The target is Gp24 from Klebsiella, possibly a single domain of the protein: MDRRAYINLGLKLSDKVAEMYSGLGVSALANAAGVLSSNVSQIGNDVVSNSQSITQLRNALTQTDANVASKADQTAMNSLTGRVEKTESGLTAANSNITSLSSSLSQQSKRGANLLPDGTLKATRLATIWRITVPS

The starting design is a 66-residue minibinder: DIREVLEEQFRVQEEVIKRLERELERIISSPGFGEESKRRAEELLRIVRRLAEENRRQAEKILKRI

Modelled complex:
């Protein structure tokens, strides 16, 4: 094999190898680049969409937690407020009845009349006061 | 005896008021309640303590007369 034949074979092999790598390399890289570009774009869109969805879910969860905590607290406080108001009203009514009873007994005591064994009537009025003033 | 009946009535009234006072104090000292609820509880506690004072004074006034 003389030097010219070797050089010519080397050039042909180099050209064929370059064509083979060019065809496989360019086509494979173009396909891979296209698939990768599409996958990266899809992942990017999904990340943005998921981030927006997570933010919306966080906002909704925060609002739900605040609403639940506020409503439970509000219900407990409204119940206690109502019980305080009922107690205040019941005490006013009870004390008014006690004052009236005390005045009636003082008048009867000044006349020397002791109440008969019908203290049941007075106990009944005080039992009524009891039912009014005792919340649960 | 009317005195004993009235003493029991005032004792029951005081017990009701003390129960409300304890419940409100528990809310105020609890880390689980929000600041608005604690503020409302403090306002209610002031009312309940005034009711306790008034109840005690009324009991003294009435029982002194009999």
């Amino acid at each position: 094999m003389d030097r010219r034949a070797y050089i010519n074979l080397g050039l042909k092999l180099s050209d064929k190898v370059a064509e083979m790598y060019s065809g496989l390399g360019v086509s494979a890289l173009a396909n891979a680049a296209g698939v990768l570009s599409s996958n990266v774009s899809q992942i990017g869109n999904d990340v943005v969409s998921n981030s927006q969805s997570i933010t919306q879910l966080r906002n909704a969860l925060t609002q739900t937690d605040a609403n639940v905590a506020s409503k439970a607290d509000q219900t407990a406080m409204n119940s206690l407020t109502g019980r305080v108001e009922k107690t205040e009203s019941g005490l006013t009514a009870a004390n008014s009845n006690i004052t009236s009873l005390s005045s009636s007994l003082s008048q009867q005591s000044k006349r020397g009349a002791n109440l008969l064994p019908d203290g049941t009537l007075k106990a009944t009025r005080l039992a009524t006061i009891w039912r009014i003033t005792v919340p649960s | 005896d009317i005195r004993e009946v009235l003493e029991e009535q005032f004792r029951v009234q005081e017990e009701v008021i003390k129960r409300l006072e304890r419940e409100l104090e528990r809310i105020i000292s609890s880390p689980g309640f929000g600041e608005e609820s604690k503020r409302r509880a403090e306002e209610l506690l002031r009312i309940v303590r005034r009711l306790a004072e008034e109840n005690r004074r009324q009991a003294e006034k009435i029982l002194k007369r009999i």

The site is largely helical, running along the target from about D73 to L105 and taking in a segment near its C-terminus. The binder lays two helices against it, with the connecting loop beside the target's D73. All structures described here, and all gains, losses and ties in binding, are computational estimates rather than measurements. Each step mutates the parent, meaning the best design so far.

The first step is Q9Y. The binder's Q9, in helix 1, rests against the target's I129 and hydrogen-bonds to T133. Introducing Q9Y decreases the predicted affinity, and the parent stays. The variant has no reliable placement on the target, but a rigid aromatic ring may fit poorly where a flexible side chain lay.

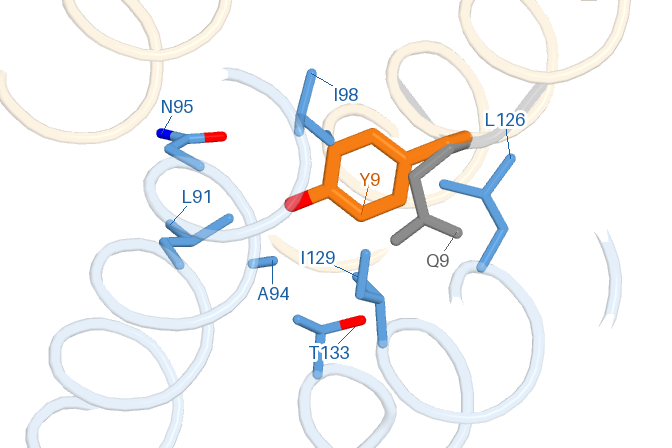
Q9Y near the target's I129 and T133, with the old side chain in gray, the new one in orange and target residues in blue. These views use one predicted model apiece and draw its polar contacts as dashes; the description keeps to bonds found in a majority of the models.

E23K+R50I changes both helices. The binder's E23 touches the target's L80 and forms a salt bridge with R83, while its R50 pairs with the target's E88. The computed verdict is detrimental, and the pair is dropped. No dependable pose emerges. Lysine would face a like charge and isoleucine cannot pair with glutamate, so either could be responsible.

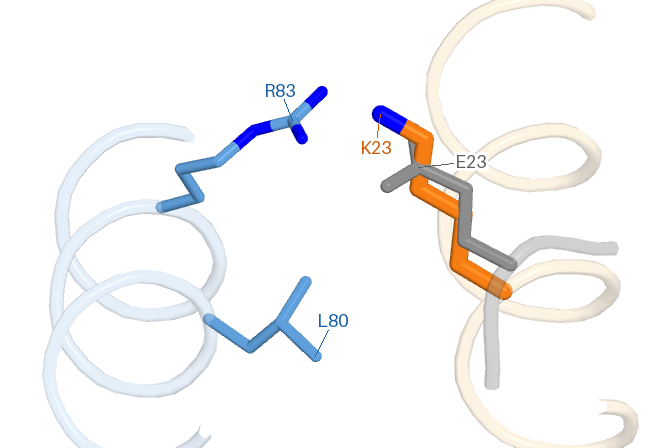
E23K beside the target's L80 and R83.

A41F alters a helix 2 alanine that lies against the target's M77. By prediction, this variant may well bind less tightly than the parent, and it is set aside. Its position on the target is uncertain; the helices probably approach too closely here to admit a phenyl ring.

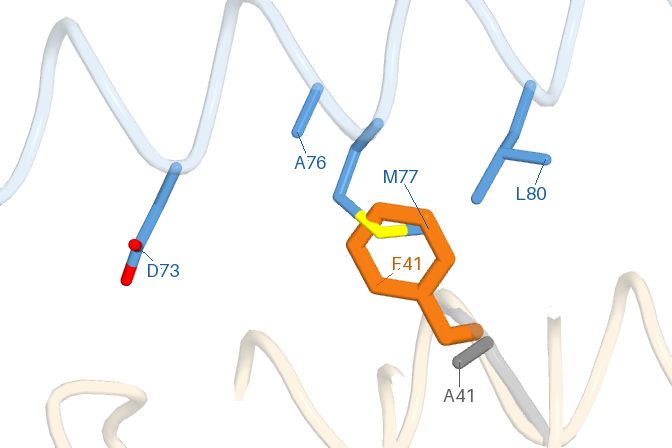
A41F among the target's D73, A76, M77 and L80.

In D1S+S37A, the binder's D1 has no steady partner, and its S37 touches the target's M77. The pair can be thought of as an upgrade to predicted binding, and it becomes the parent. S1 remains free, while A37 meets both D73 and M77. Alanine favors a helix and suits a methionine neighbor, which plausibly helps, although the two mutations are not separated.

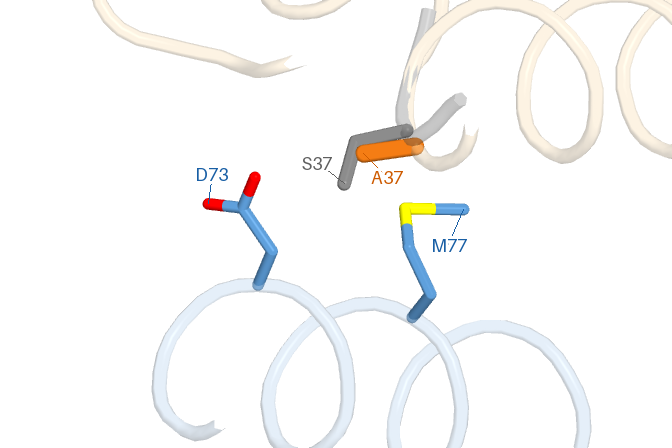
S37A with the target's D73 and M77.

F33R changes a loop residue that only grazes the target's D73 and A76. Modelled engagement of the target intensifies, and the mutation is kept. R33 forms a salt bridge with D73, so the gain likely comes from exchanging an underused ring for a complementary charge.

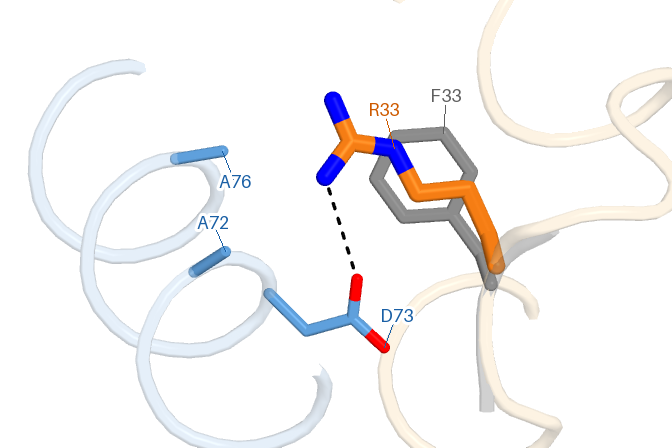
F33R near the target's A72, D73 and A76.

R19F+E23K falls within helix 1, where R19 brushes the target's P135 and E23 pairs with its R83. The sequence containing both is predicted to bind far more loosely and is discarded. It yields no trustworthy pose. E23K has now appeared in two losing variants, consistent with repulsion from R83, though R19F may add to the loss.

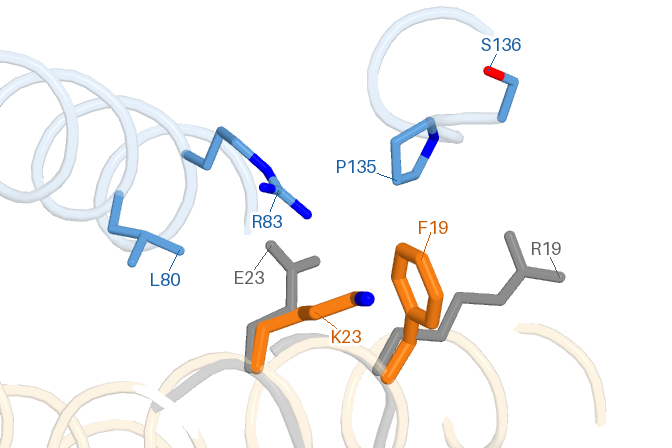
R19F+E23K with the target's L80, R83, P135 and S136.

V12S+N55Q replaces a valine resting on the target's W130 and an asparagine that skims L91. Introducing the pair increases the predicted affinity, and both are carried forward. S12 hydrogen-bonds to W130, while Q55 still only skims L91. Nearby, the binder's I2 gains contact with G119 and T120, and its V5 with A123. The benefit may come from the new bond or from a better seating of helix 1.

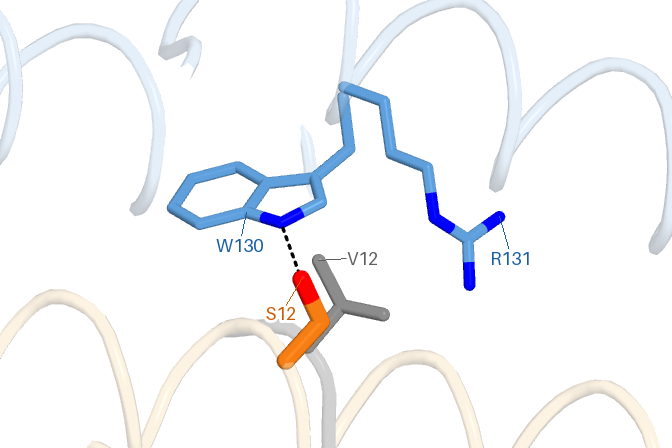
V12S beside the target's W130 and R131.

The next step is L6I+R40M+V48L+R50N. The binder's L6 and V48 touch the target's I98 and V84 respectively, R40 lies on M77 and hydrogen-bonds to N78 and T81, and R50 pairs with E88. The computed verdict is strongly detrimental, so the parent stands. The complex cannot be modelled with confidence. Losing the arginines' polar interactions is a plausible cause, but the reshaped hydrophobic side chains could also matter.

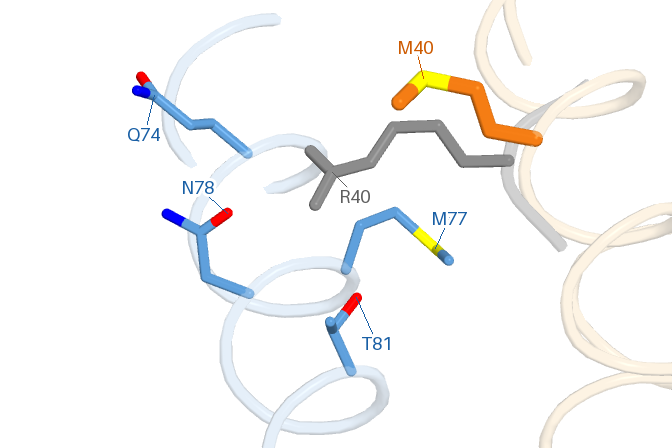
R40M with the target's Q74, M77, N78 and T81.

I2L+Q9E+E15R+R33F spans helix 1 and the loop. In the parent, I2 touches the target's L105, G119 and T120, and Q9 now lies against A127 and W130, hydrogen-bonding to the A127 backbone. E15 has no steady contact, and R33 pairs with D73. This variant may well bind far less tightly, according to the prediction, and is rejected. No reliable pose is found. R33F undoes an earlier gain, and Q9E puts a charge among nonpolar neighbors, so both are suspect.

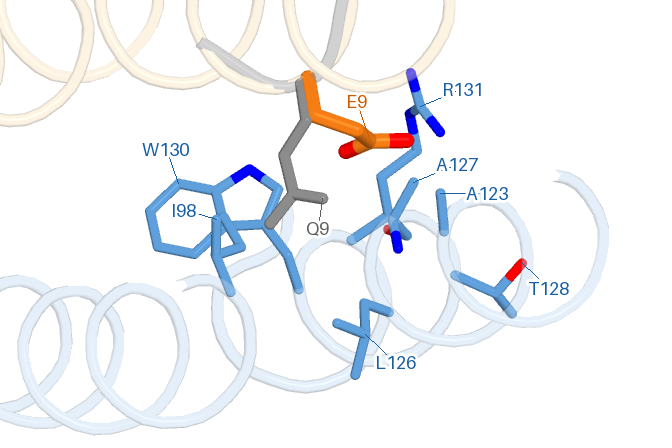
Q9E among the target's I98, L126, A127 and W130.

Q9E+A37Q alters the glutamine bonded to the target's A127 backbone and the alanine against D73 and M77. It amounts to a large downgrade in predicted binding and is not kept. E9 still touches A127 and W130 but loses the hydrogen bond, as expected if that bond needs a donor. Q37 keeps its neighbors, yet the binder's G34 and R40 lose their bonds to D73 and T81, suggesting that the longer side chain pushes this end away. The binder's Q58 also leaves N95, and a new backbone bond from I2 to T120 does not compensate.

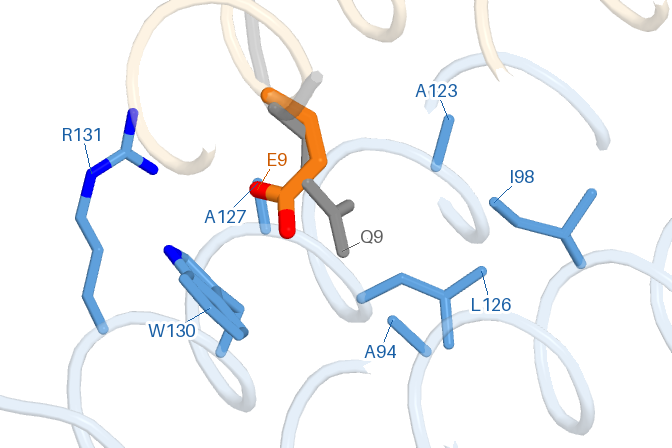
Q9E with the target's A123, L126, A127 and W130.

Q9V+Q13I again changes the glutamine at the target's A127, together with one that touches L91 and W130. Modelled engagement wanes, and the parent is retained. V9 meets L126 and A127 but lacks both the backbone bond and the W130 contact, while I13 keeps the same partners. The binder's V16 gains V134, but its I17, R50 and Q58 part from L91, E88 and N95. Short, branched side chains may shift how the helices sit.

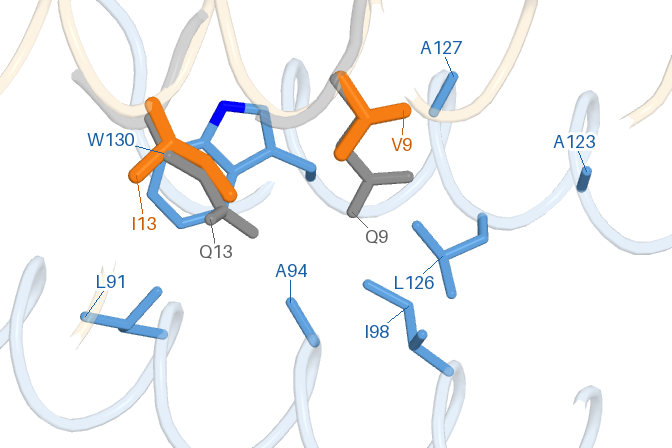
Q9V+Q13I among the target's L91, L126, A127 and W130.

In I2L+Q58F, the binder's I2 lies against the target's L105, G119 and T120, and its Q58 touches N95 and hydrogen-bonds to T99. The sequence containing this pair is predicted to bind about as tightly, so the parent is unchanged. L2 trades its packing for a backbone bond to T120, and F58 touches N95 and I98 but cannot bond to T99. The binder's Q55 settles onto L91 and bonds to N95, while its L51 leaves L91. These exchanges appear to cancel.

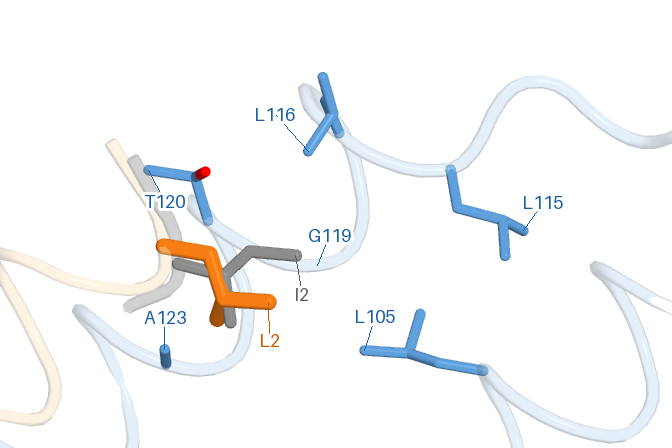
I2L near the target's L105, G119, T120 and A123.

G34R+L44H affects the loop glycine whose backbone bonds to the target's D73 and a helix 2 leucine nestled among L80, T81 and V84. Introducing the pair sharply decreases the predicted affinity, and neither is retained. Without a credible pose the cause is uncertain, but histidine is a polar substitute in a largely hydrophobic patch, and the loop may need glycine's backbone freedom.

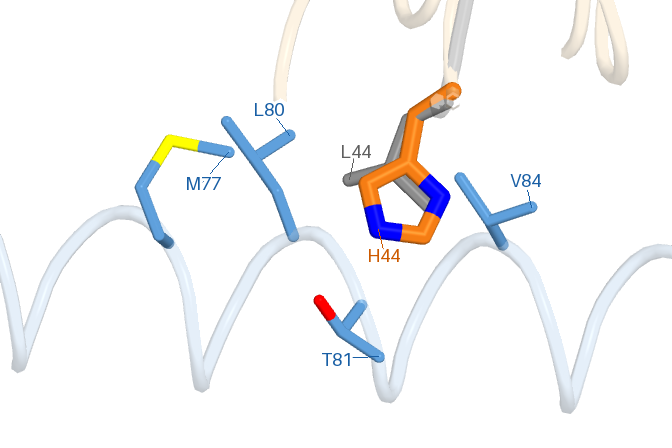
L44H among the target's M77, L80, T81 and V84.

I2L+Q9M+R19K+Q58Y follows. The binder's I2 touches the target's L105, G119 and T120, Q9 lies at A127 and W130, R19 brushes R83 and S136, and Q58 contacts N95 and T99. The computed verdict is beneficial, making this the new parent. M9 gives up the backbone bond but reaches I98, L126, A127 and W130. Y58 packs against N95 and I98 and hydrogen-bonds to T99 and to the backbone of N95 and T99. L2, Q55 and L51 rearrange as in I2L+Q58F, and K19 sits near the like charge of R83. Since I2L+Q58F was neutral, methionine's flexible packing and tyrosine's hydroxyl are the likeliest contributors, though neither is tested alone.

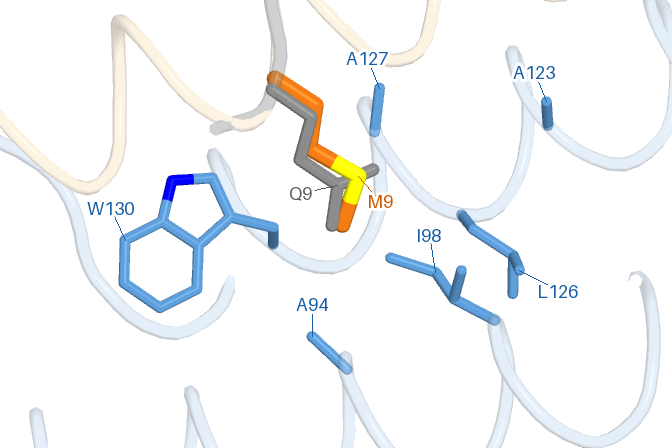
Q9M among the target's I98, L126, A127 and W130.

L2K+R33W+R40L+Q55E changes a series of hydrogen-bonding or charge-paired positions: the binder's L2 bonds through its backbone to the target's T120, R33 pairs with D73, R40 bonds to N78 and T81, and Q55 bonds to N95 beside L91. The variant is expected to bind far less tightly and is dropped. Its placement is unresolved. As in the R40M variant, R40's hydrogen bonds are forfeited, but here so is the D73 salt bridge, and the blame cannot be divided.

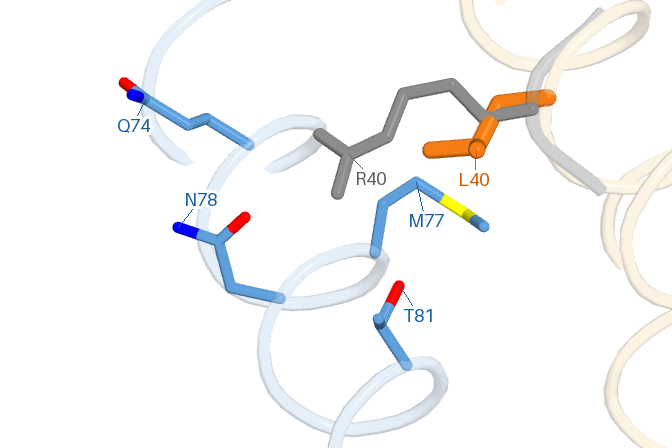
R40L with the target's Q74, M77, N78 and T81.

K19R+L51F alters the lysine near the target's R83 and a leucine against E88. It proves a large downgrade in predicted binding, and the parent remains. R19 has no steady partner, F51 spreads across T87, E88 and L91, and the binder's I17 loses L91. The ring may displace I17, but the contacts do not explain so large a loss.

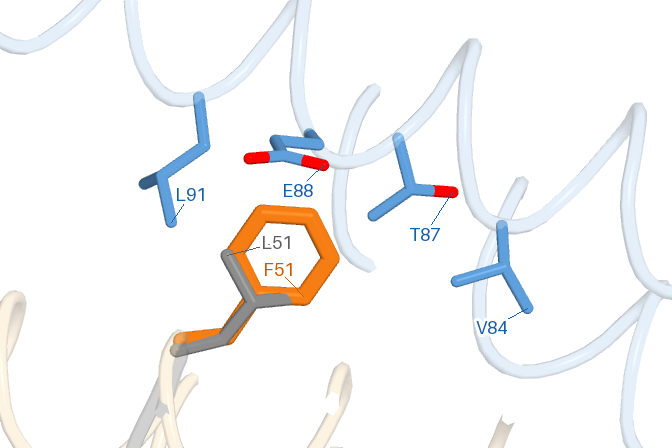
L51F beside the target's V84, T87, E88 and L91.

F10I+R33N replaces a phenylalanine on the target's I98 and the arginine paired with D73. Modelled engagement wanes markedly, and the pair is discarded. No convincing pose results. Isoleucine may not fill the ring's space, and the short, neutral asparagine cannot form a salt bridge.

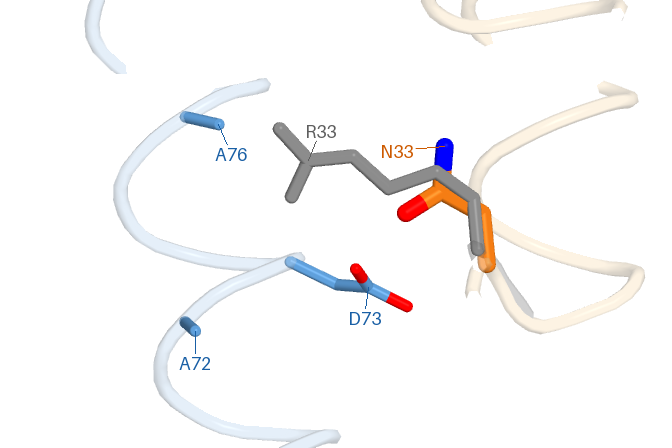
R33N near the target's A72, D73 and A76.

I27V+R33H changes an isoleucine against the target's M77 and that same arginine at D73. The sequence containing both is predicted to bind with essentially unchanged tightness, and the parent is kept. V27 still touches M77, and H33 hydrogen-bonds to D73, suggesting that a suitably placed hydrogen bond can stand in for the salt bridge.

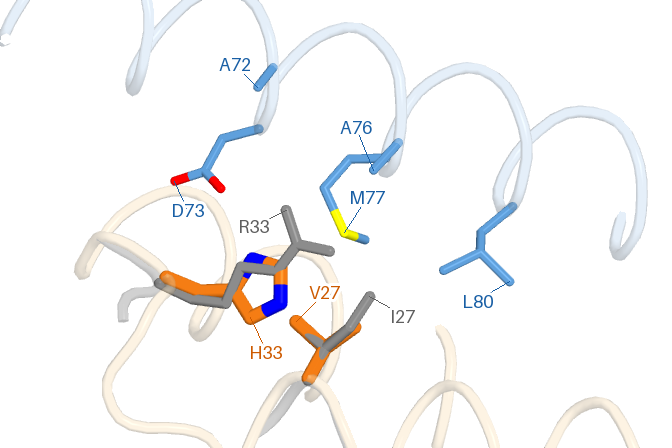
I27V+R33H with the target's D73, A76, M77 and L80.

The best design overall carries D1S+I2L+Q9M+V12S+R19K+F33R+S37A+N55Q+Q58Y. It is predicted to bind far better than the starting design, and its interface is modelled with confidence: SLREVLEEMFRSQEEVIKKLERELERIISSPGRGEEAKRRAEELLRIVRRLAEEQRRYAEKILKRI

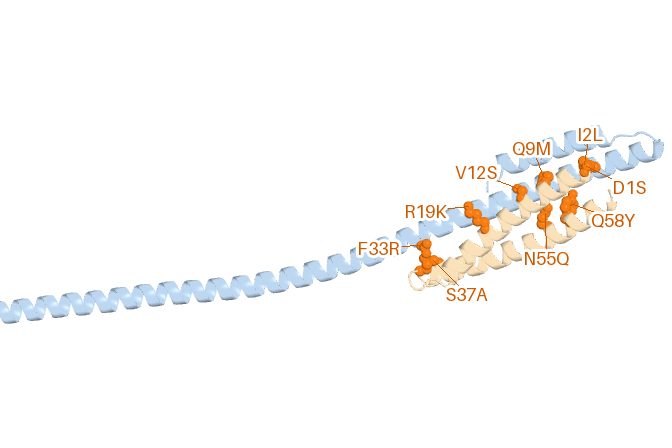
The final complex, with the target in pale blue, the binder in pale orange and the side chains that differ from the start as orange spheres.

The predictions favor a binder that follows the target's hydrophobic stripe, with I27 on M77, L20, L44 and V48 around V84, I17 on L91, and L6, F10 and I62 on I98. Several of these positions are never varied, so their importance is inferred from contacts. Near M77, the small alanines at binder positions 37 and 41 are preferred. At the other end, the favored design has a flexible, uncharged methionine at 9, a serine at 12 bonded to W130, and a tyrosine at 58 that both packs and hydrogen-bonds around N95 and T99.

Along the polar edges, the predictions favor arginine, or possibly histidine, at 33 beside glycine at 34 for the target's D73, glutamate at 23 for R83, and arginine at 40 for N78 and T81. Aromatic rings at 9 and 41 are disfavored even on their own. On the weaker evidence of combined mutations, a binder should also avoid a negative charge at 9, a positive charge at 23, a polar residue at 44, added bulk at 37 or 51, and the loss of arginine at 40 or 50.